Substitutions in a nanobody directed at a fungal rhodanese domain

The target was a rhodanese domain-containing protein from Dothideomycetes. The site occupied by the nanobody (VHH) binder comprised one face of a helix together with neighbouring strands and loops.

Target sequence: MPQLSSRSTLPQSRCPSAQTTSPASITREALLRVLKYEDAPAKTHLLIDVRRTDHEGGTIHSSLNLPAQTFYHSRSTLARLCSAAKVAVVVFYCGSSRGRGPRCACWFADYLADHDIDGTQSVVLEGGVKGWVRAGREYIEFMEGFEGGKWEEQEEGGVVKGN

Starting binder sequence: QVQLVESGGGSVQAGGSLRLSCVASGDTLSLFNMGWFRQAPGKEREGVAALNLILGTTYYADSVKGRFTVSLDNAKNTVYLQMNSLKPEDTALYYCAATNKLIGVILRVDEVNYWGQGTQVTVSA

A model of the two together, with the target as the first chain:
């Protein structure tokens, strides 16, 4: 059964459904503006790449990789760090931001609301990292560890991700 | 550098409405939050409303919620404050404010990087 999208087993390993079902979102254009023009020694944004083994090919600048499979139990630590560092926005993403990214963003948003934390917002990056790469060189320049070959293999299969 | 120019202040009777405008010019792509503060005589400058230019989220002081609305016209680099159901307690010098870093929800005085010169709002009983 699937990792965080599983519904076939009800054992203790299953994380609860978020109360928030539609997270706030940020476009790639808006995020690029933040990456290009925020001139601060202490950054006020943080990206969370929730991919697991499929994070090869590079990550967007300012990312931590916290796989979705284990993210739920890291919510309190992330919130504490964001509060201490005055992080204004946490941006979650996965490959396409249609499953794992939104789910993690909703879990974090619920946590922030449940604990009356209003200095940090939880959002999902529309289109995920696949959309970022497809947008071209301007976006790719704000990635670390970019490997064009990994993305070209996926495109050869006629789909964004080759299998 | 960024310059902020307010307009739209004036005198109105209680219950009336005014719309303030703030035009931003210069390096406007480096602006991430804009908002409105006010200062009544003998009081400290206080936040009234704020808009996150990246996320589109808004904040309102409790004293103005439901009466004031902040909005943005991207094409004109202009932020508006629509003030309805005005009270004498709303009388103040209103300042446009902007930041060059992303701020969560509440915009505080010490986080503001650019100020306008202010526009007077007077609400008579």
């Amino acid at each position: 059964m699937p990792q965080l999208s599983s519904r076939s087993t009800l054992p203790q390993s299953r994380c609860p459904s978020a109360q928030t079902t539609s997270p706030a979102s940020i476009t790639r254009e808006a995020l690029l503006r933040v990456l290009k023009y925020e001139d601060a020694p202490a950054k006020t944004h943080l990206l969370i790449d929730v991919r697991r083994t499929d994070h090869e090919g590079g990550t967007i600048h300012s990312s931590l990789n916290l796989p979705a499979q284990t993210f739920y139990h890291s919510r309190s630590t992330l919130a504490r760090l964001c509060s201490a560092a005055k992080v204004a926005v946490v941006v979650f993403y996965c490959g396409s931001s249609r499953g794992r990214g939104p789910r993690c963003a909703c879990w974090f948003a619920d946590y922030l609301a449940d604990h009356d934390i209003d200095g940090t917002q939880s959002v999902v990056l529309e289109g995920g990292v696949k959309g970022w790469v497809r947008a071209g060189r301007e976006y790719i320049e704000f990635m670390e560890g970019f490997e064009g070959g990994k993305w070209e293999e996926q495109e050869e299969g006629g789909v964004v991700k080759g299998n | 550098q960024v310059q902020l120019v307010e307009s739209g202040g004036g005198s109105v009777q209680a219950g009336g409405s005014l719309r303030l405008s703030c035009v931003a010019s210069g390096d406007t792509l480096s602006l991430f939050n804009m908002g409105w503060f006010r200062q009544a005589p003998g009081k400290e400058r206080e936040g009234v409303a704020a808009l996150n230019l990246i996320l589109g989220t808004t904040y309102y002081a409790d004293s103005v919620k439901g009466r004031f609305t902040v909005s943005l016209d991207n094409a004109k680099n202009t932020v508006y404050l629509q003030m309805n159901s005005l009270k004498p307690e709303d009388t103040a010098l209103y300042y446009c404010a902007a930041t060059n870093k992303l701020i969560g929800v509440i915009l505080r005085v010490d986080e503001v990087n650019y100020w306008g010169q202010g526009t007077q709002v007077t609400v008579s009983a």

Residues are numbered sequentially along each chain, not by an antibody scheme. All structures and binding effects described here were predicted computationally, and none is an experimental finding.

In the starting complex, the binder's CDR1 loop lay against target Arg33, Val34, Tyr37 and Glu38. CDR2 spanned the helix and target Ile26, Val89 and Gln121, while CDR3 reached target Glu38 and Thr44. Each round made substitutions in the incumbent, the best binder design up to that point.

Adding N100T and V105R in the first round was predicted to tighten binding. Binder position 100 shifted from grazing target Glu38 to grazing Asp39, and position 105 lost marginal contact with target Asp118 and Gln121. These small changes did not explain the gain. The variant became the incumbent.

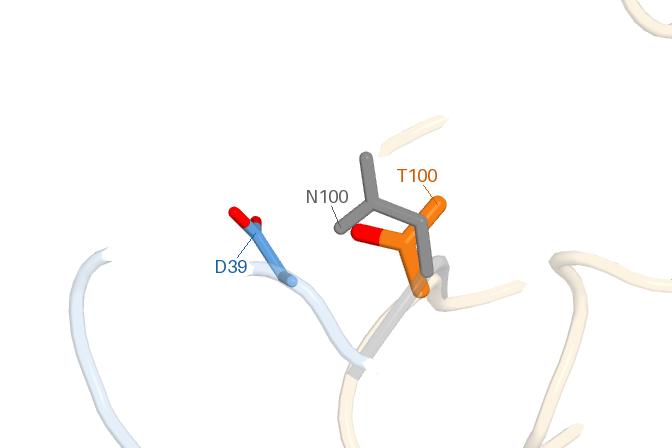
N100T beside target Asp39, with the old side chain in gray, the new one in orange and the target in blue. These views use one predicted model apiece and draw its polar contacts as dashes; the text goes by what most predictions agree on, which may be fewer bonds.

In round 2, T28P, L102F and I103L likely disfavored complex formation. Binder Phe102 extended its packing from target Val34 to Glu38, Ala88 and Val89, and position 103 stayed peripheral. However, binder Pro28, which has no amide hydrogen, lost the backbone hydrogen bond to target Arg33, possibly offsetting the added packing.

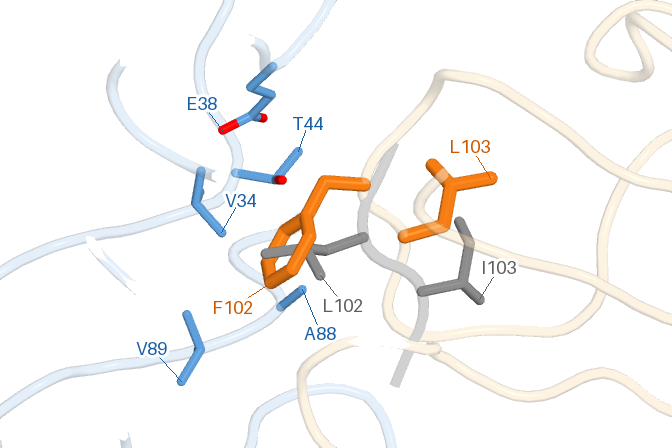
L102F and I103L with target Val34, Glu38, Thr44, Ala88 and Val89.

The L29D, L55M and T57Q variant of round 3 was predicted to bind less tightly than the incumbent. Binder Asp29 kept its backbone bond to target Arg33 but stopped packing against it, and binder Gln57 lost the hydrogen bond to target Gln121. An added contact between binder Met55 and target Val123 apparently did not compensate.

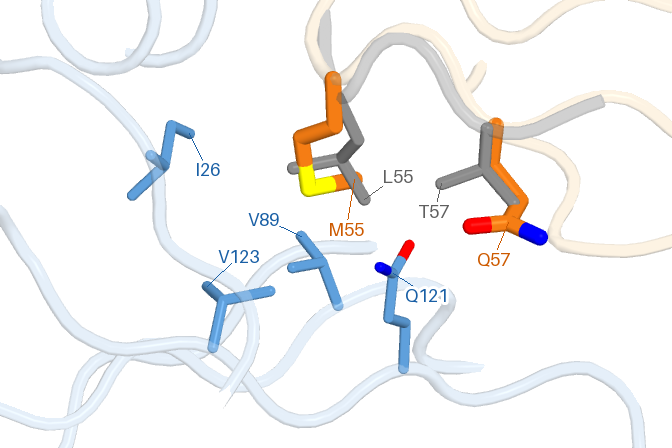
L55M and T57Q with target Ile26, Val89, Gln121 and Val123.

Computed affinity after L29F, F32Q and L55F in round 4 stood far below that of the incumbent. The original binder residues had covered the target helix and the patch around target Ile26 and Val89. The variant could not be placed reliably, so its contacts were unknown.

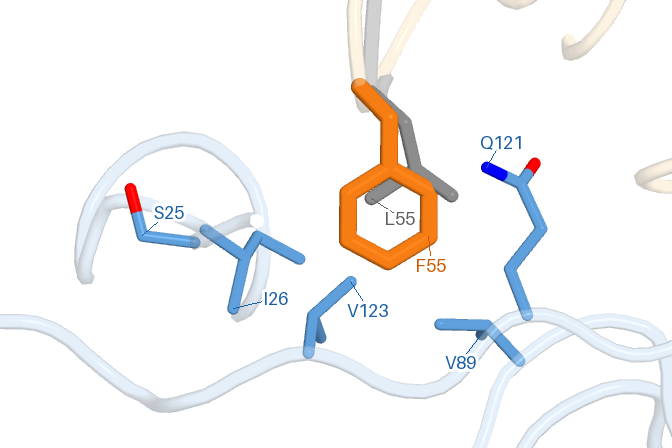
L55F overlaid on the incumbent's pose, near target Ile26, Val89, Gln121 and Val123.

Introducing L31E and K101F in round 5 was predicted to weaken binding greatly. Binder Leu31 had bonded to target Arg33 through its backbone, and binder Lys101 had rested against target Asp39. No dependable pose emerged, although a shift toward negative charge may have been unwelcome near the target's acidic loop.

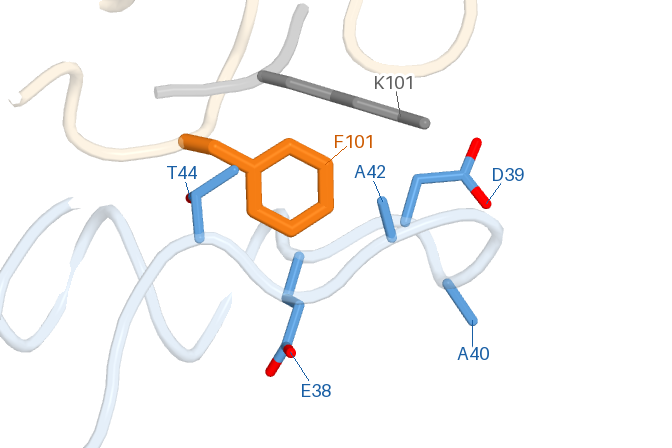
K101F with target Glu38, Asp39, Ala40 and Thr44.

In round 6, Y59R and L102E likely disfavored complex formation strongly. Binder position 59 remained marginal. Binder Leu102 had packed against target Val34, whereas Glu102 hydrogen-bonded to target His45 and lay against Ala88 and Val89. Stripping water from a carboxylate beside these nonpolar residues probably cost more than the bond returned.

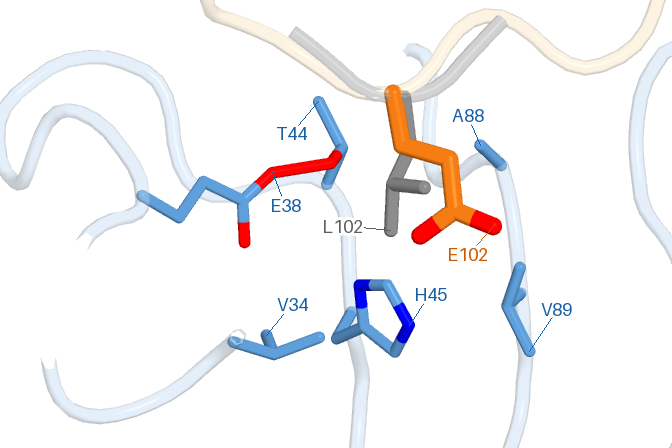
L102E with target Val34, His45, Ala88 and Val89.

The I54T, L102K and G104H variant of round 7 was modelled as binding far less tightly than the incumbent, and its placement was uncertain. Binder Ile54 and Leu102 had both contacted target Val34, so polar replacements plausibly disrupted a shared hydrophobic contact.

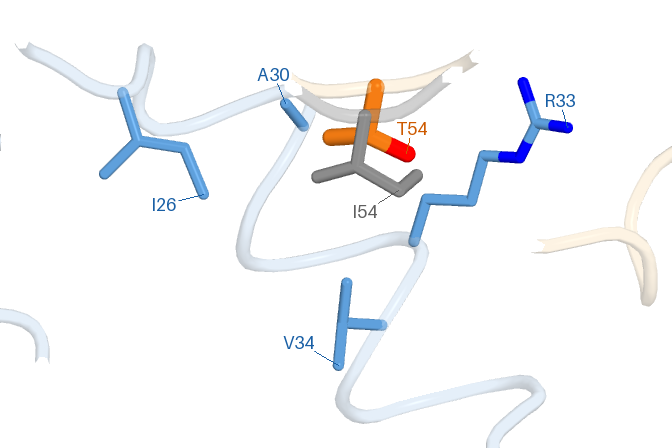
I54T overlaid on the incumbent's pose, near target Ile26, Ala30, Arg33 and Val34.

Predicted affinity after L31I, F32M and I106L in round 8 stood above that of the incumbent. Binder Ile31 and Met32 kept their predecessors' contacts, and position 106 stayed off the interface. Elsewhere, binder Thr100 gained packing against target Asp39, and binder Leu102 a backbone bond to target Glu38, suggesting a better-seated CDR3. All three substitutions were carried forward.

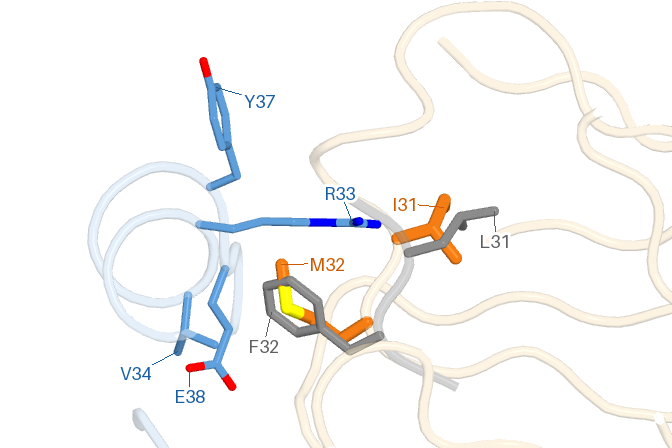
F32M and L31I with target Arg33, Val34, Tyr37 and Glu38.

Applying the reversions I31L and M32F in round 9 was predicted to weaken binding. Binder Phe32 added contact with target Arg33, but binder Thr100 lost its packing and hydrogen bonds with target Asp39. Because binder Leu106 remained, the comparison supported a benefit from Ile31 and Met32 as a pair, without separating them.

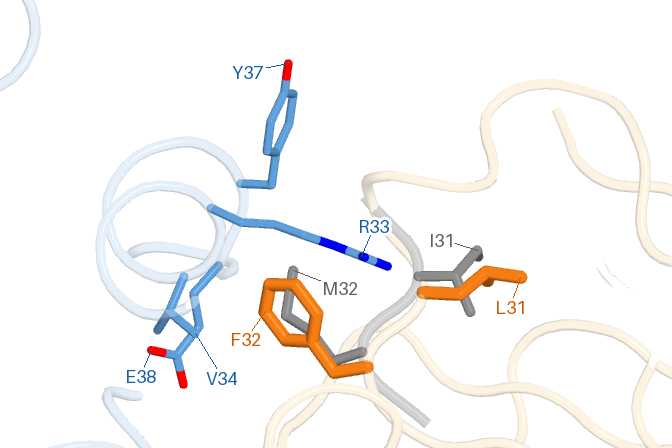
M32F and I31L with target Arg33, Val34, Tyr37 and Glu38.

In round 10, I31L, T57R and G104P likely disfavored complex formation. Binder Pro104 packed against target Ala88 and Gly119, which glycine had only brushed, while contacts at binder positions 31 and 57 were unchanged. The cost may have arisen elsewhere, as binder Leu55 left target Gln121 and binder Thr100 lost a bond to the target Asp39 backbone.

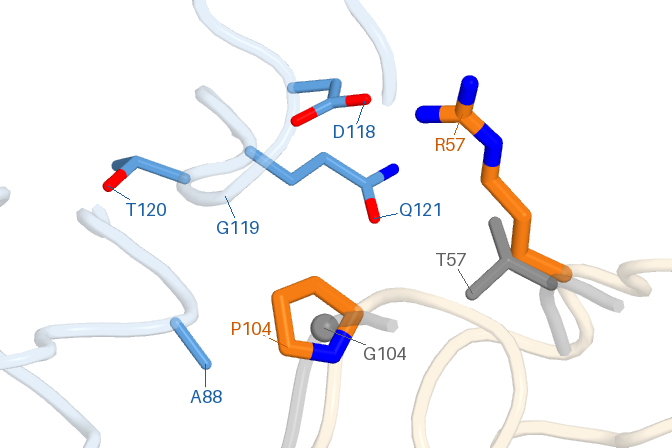
G104P and T57R with target Ala88, Gly119 and Gln121.

The N33A, K101R and G104A variant of round 11 was predicted to bind more tightly than the incumbent, and replaced it. Binder Arg101 kept contact with target Thr44 and added a hydrogen bond to the target Lys86 backbone, a good partner for a guanidinium group. Binder Ala104 turned a glancing contact into packing against target Gly119, Thr120 and Gln121. Binder position 33 made no lasting contact before or after. The individual contributions were not resolved.

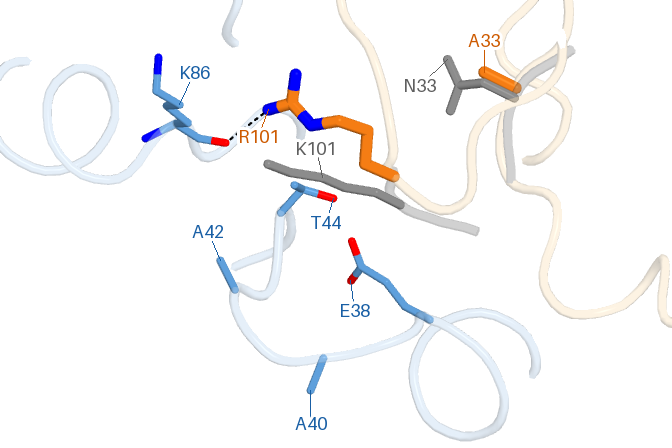
K101R and N33A with target Glu38, Ala40, Thr44 and Lys86.

Computed affinity after I31Y, I54L and L55F in round 12 fell far below that of the incumbent. Binder Tyr31 and Phe55 preserved the earlier contacts, but Leu54 lost target Ile26 and Ala30. Isoleucine's branching may have fitted this surface better, although the added aromatic bulk could also have contributed.

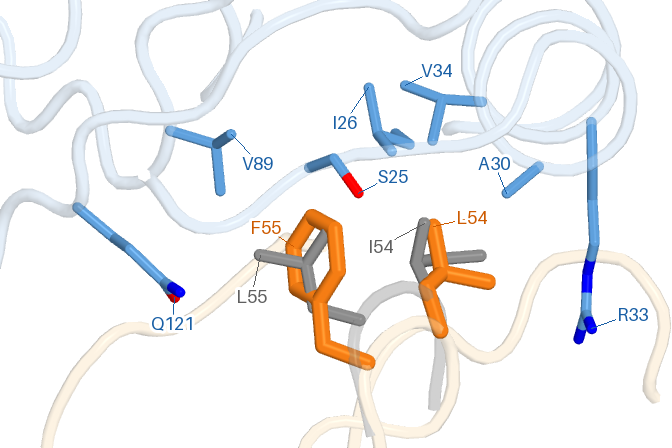
L55F and I54L with target Ile26, Ala30, Arg33, Val34 and Val89.

Adding L55Y and R105H in round 13 was predicted to make binding much weaker. Binder Tyr55 kept target Val89 but lost Ile26 and Val123, and binder His105 only skimmed target Gly119, where arginine had packed. A rigid ring with a hydroxyl group may have suited the aliphatic patch poorly.

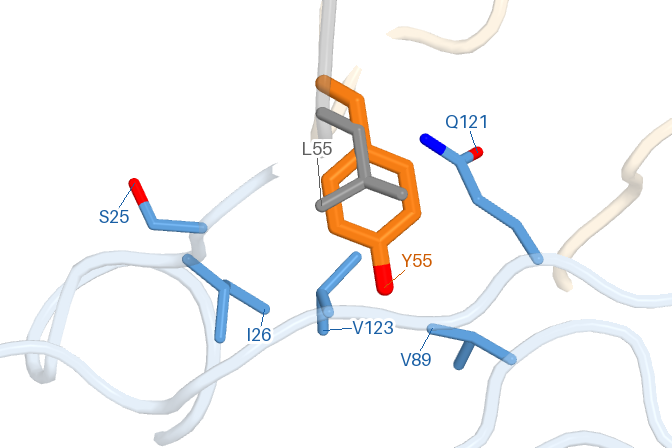
L55Y with target Ile26, Val89, Gln121 and Val123.

In round 14, T28K and L29V likely left complex formation about unaffected, and the incumbent was retained. Both binder positions lost their backbone bonds to target Arg33, while binder Val29 still packed against target Tyr37. Those particular bonds therefore appeared dispensable in this setting.

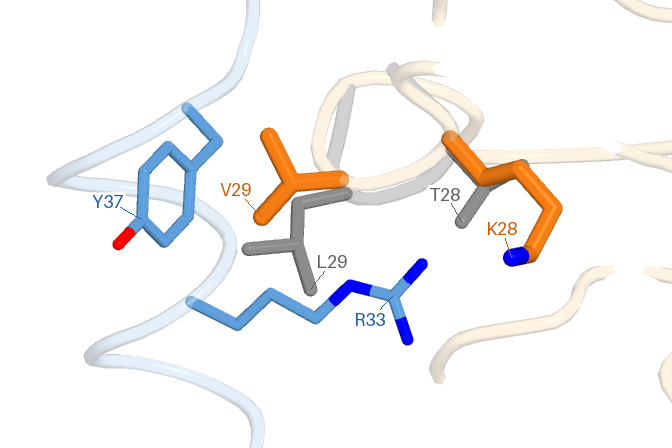
L29V and T28K with target Arg33 and Tyr37.

The M32G, L102R and A104D variant of round 15 was predicted to bind far less tightly than the incumbent. It yielded no reliable pose. The substitutions removed a side chain that had covered target Val34, Tyr37 and Glu38, and put charges at two packed CDR3 positions. Any of these changes could have been damaging.

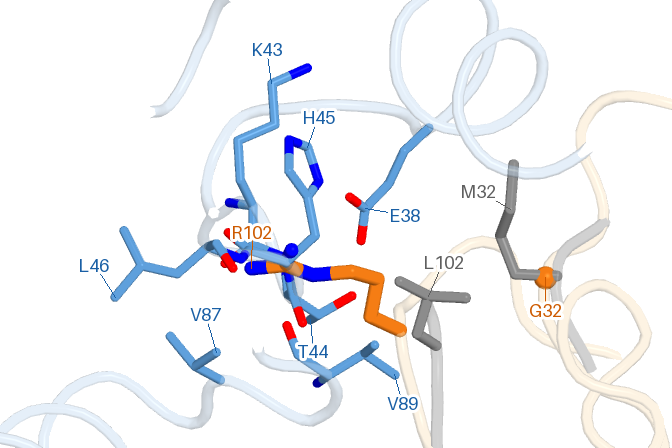
L102R and M32G overlaid on the incumbent's pose, near target Glu38, Thr44, His45 and Val89.

Modelled affinity after I54G and Y59V in round 16 stood far below that of the incumbent. Binder Gly54 gave up isoleucine's packing against target Ile26, Ala30, Arg33 and Val34, probably leaving a gap. Binder Val59 also lost the hydrogen bond that tyrosine had made to target Gln121.

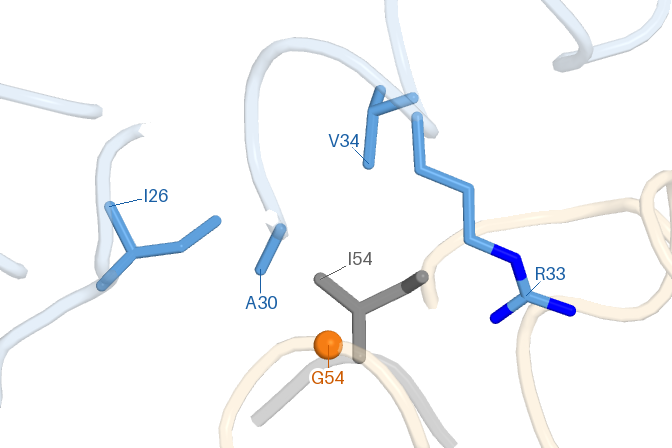
I54G with target Ile26, Ala30, Arg33 and Val34.

Introducing T28Y, T57S and L102T in round 17 was predicted to weaken binding. Binder Ser57 gained a hydrogen bond to target Gln121, and binder Tyr28 lost the backbone bond to target Arg33. Binder Thr102 made backbone bonds but none of leucine's packing against target Val34, Thr44, His45 and Val89, suggesting it was too short or too polar.

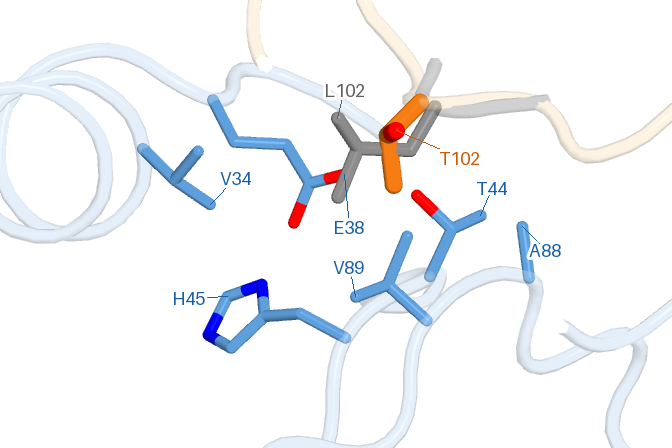
L102T with target Val34, Glu38, Thr44, His45 and Val89.

In round 18, I54Y, T100A and I103F likely disfavored complex formation strongly. Binder Tyr54 lost target Ile26, binder Ala100 no longer packed against target Asp39, and position 103 stayed peripheral. Binder Leu29 and Ile31 also lost their backbone bonds to target Arg33, hinting at a wider displacement.

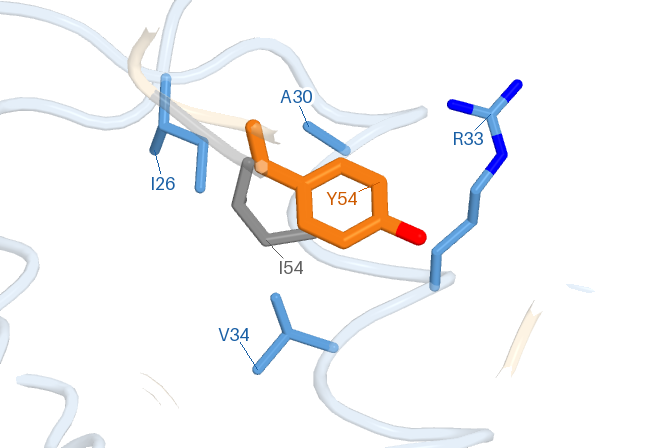
I54Y with target Ile26, Ala30, Arg33 and Val34.

The best design overall came from round 11 and carried L31I, F32M, N33A, N100T, K101R, G104A, V105R and I106L. It was predicted to bind far better than the starting design, with a confidently modelled interface.

Final binder sequence: QVQLVESGGGSVQAGGSLRLSCVASGDTLSIMAMGWFRQAPGKEREGVAALNLILGTTYYADSVKGRFTVSLDNAKNTVYLQMNSLKPEDTALYYCAATTRLIARLLRVDEVNYWGQGTQVTVSA

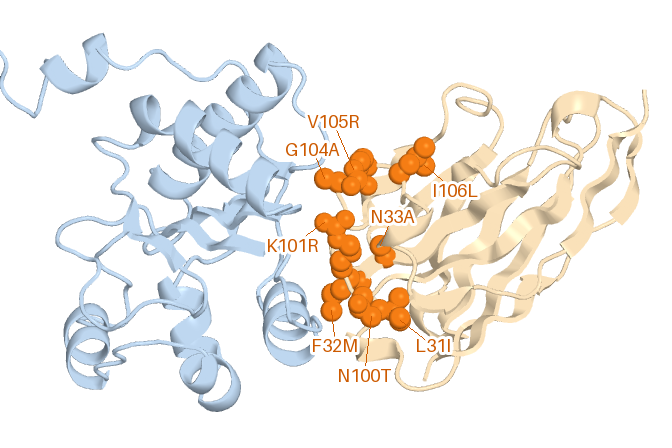
The final complex, with the target in pale blue, the binder in pale orange and side chains that differ from the start as orange spheres.

Because substitutions were made in groups, preferences at single positions remained inferences. The predictions favored an aliphatic core in the binder: Ile54 against the target helix and Ile26, Leu55 on target Ile26, Val89 and Val123, and Leu102 among target Val34, Thr44, His45 and Val89. In CDR1 they favored Ile31, its backbone bonded to target Arg33, paired with a flexible, nonpolar Met32 across target Val34, Tyr37 and Glu38. Leucine or valine at binder position 29 served to cover target Tyr37.

Around this core, the favored binder placed Thr100 against target Asp39 and a small Ala104 against target Gly119 to Gln121. Its Tyr59 and Arg101 supplied hydrogen bonds to target Gln121 and the Lys86 backbone, respectively. The predictions went against variants with charged or polar residues, or phenylalanine, at binder position 102, aromatic rings at position 55, or any tested replacement of Ile54.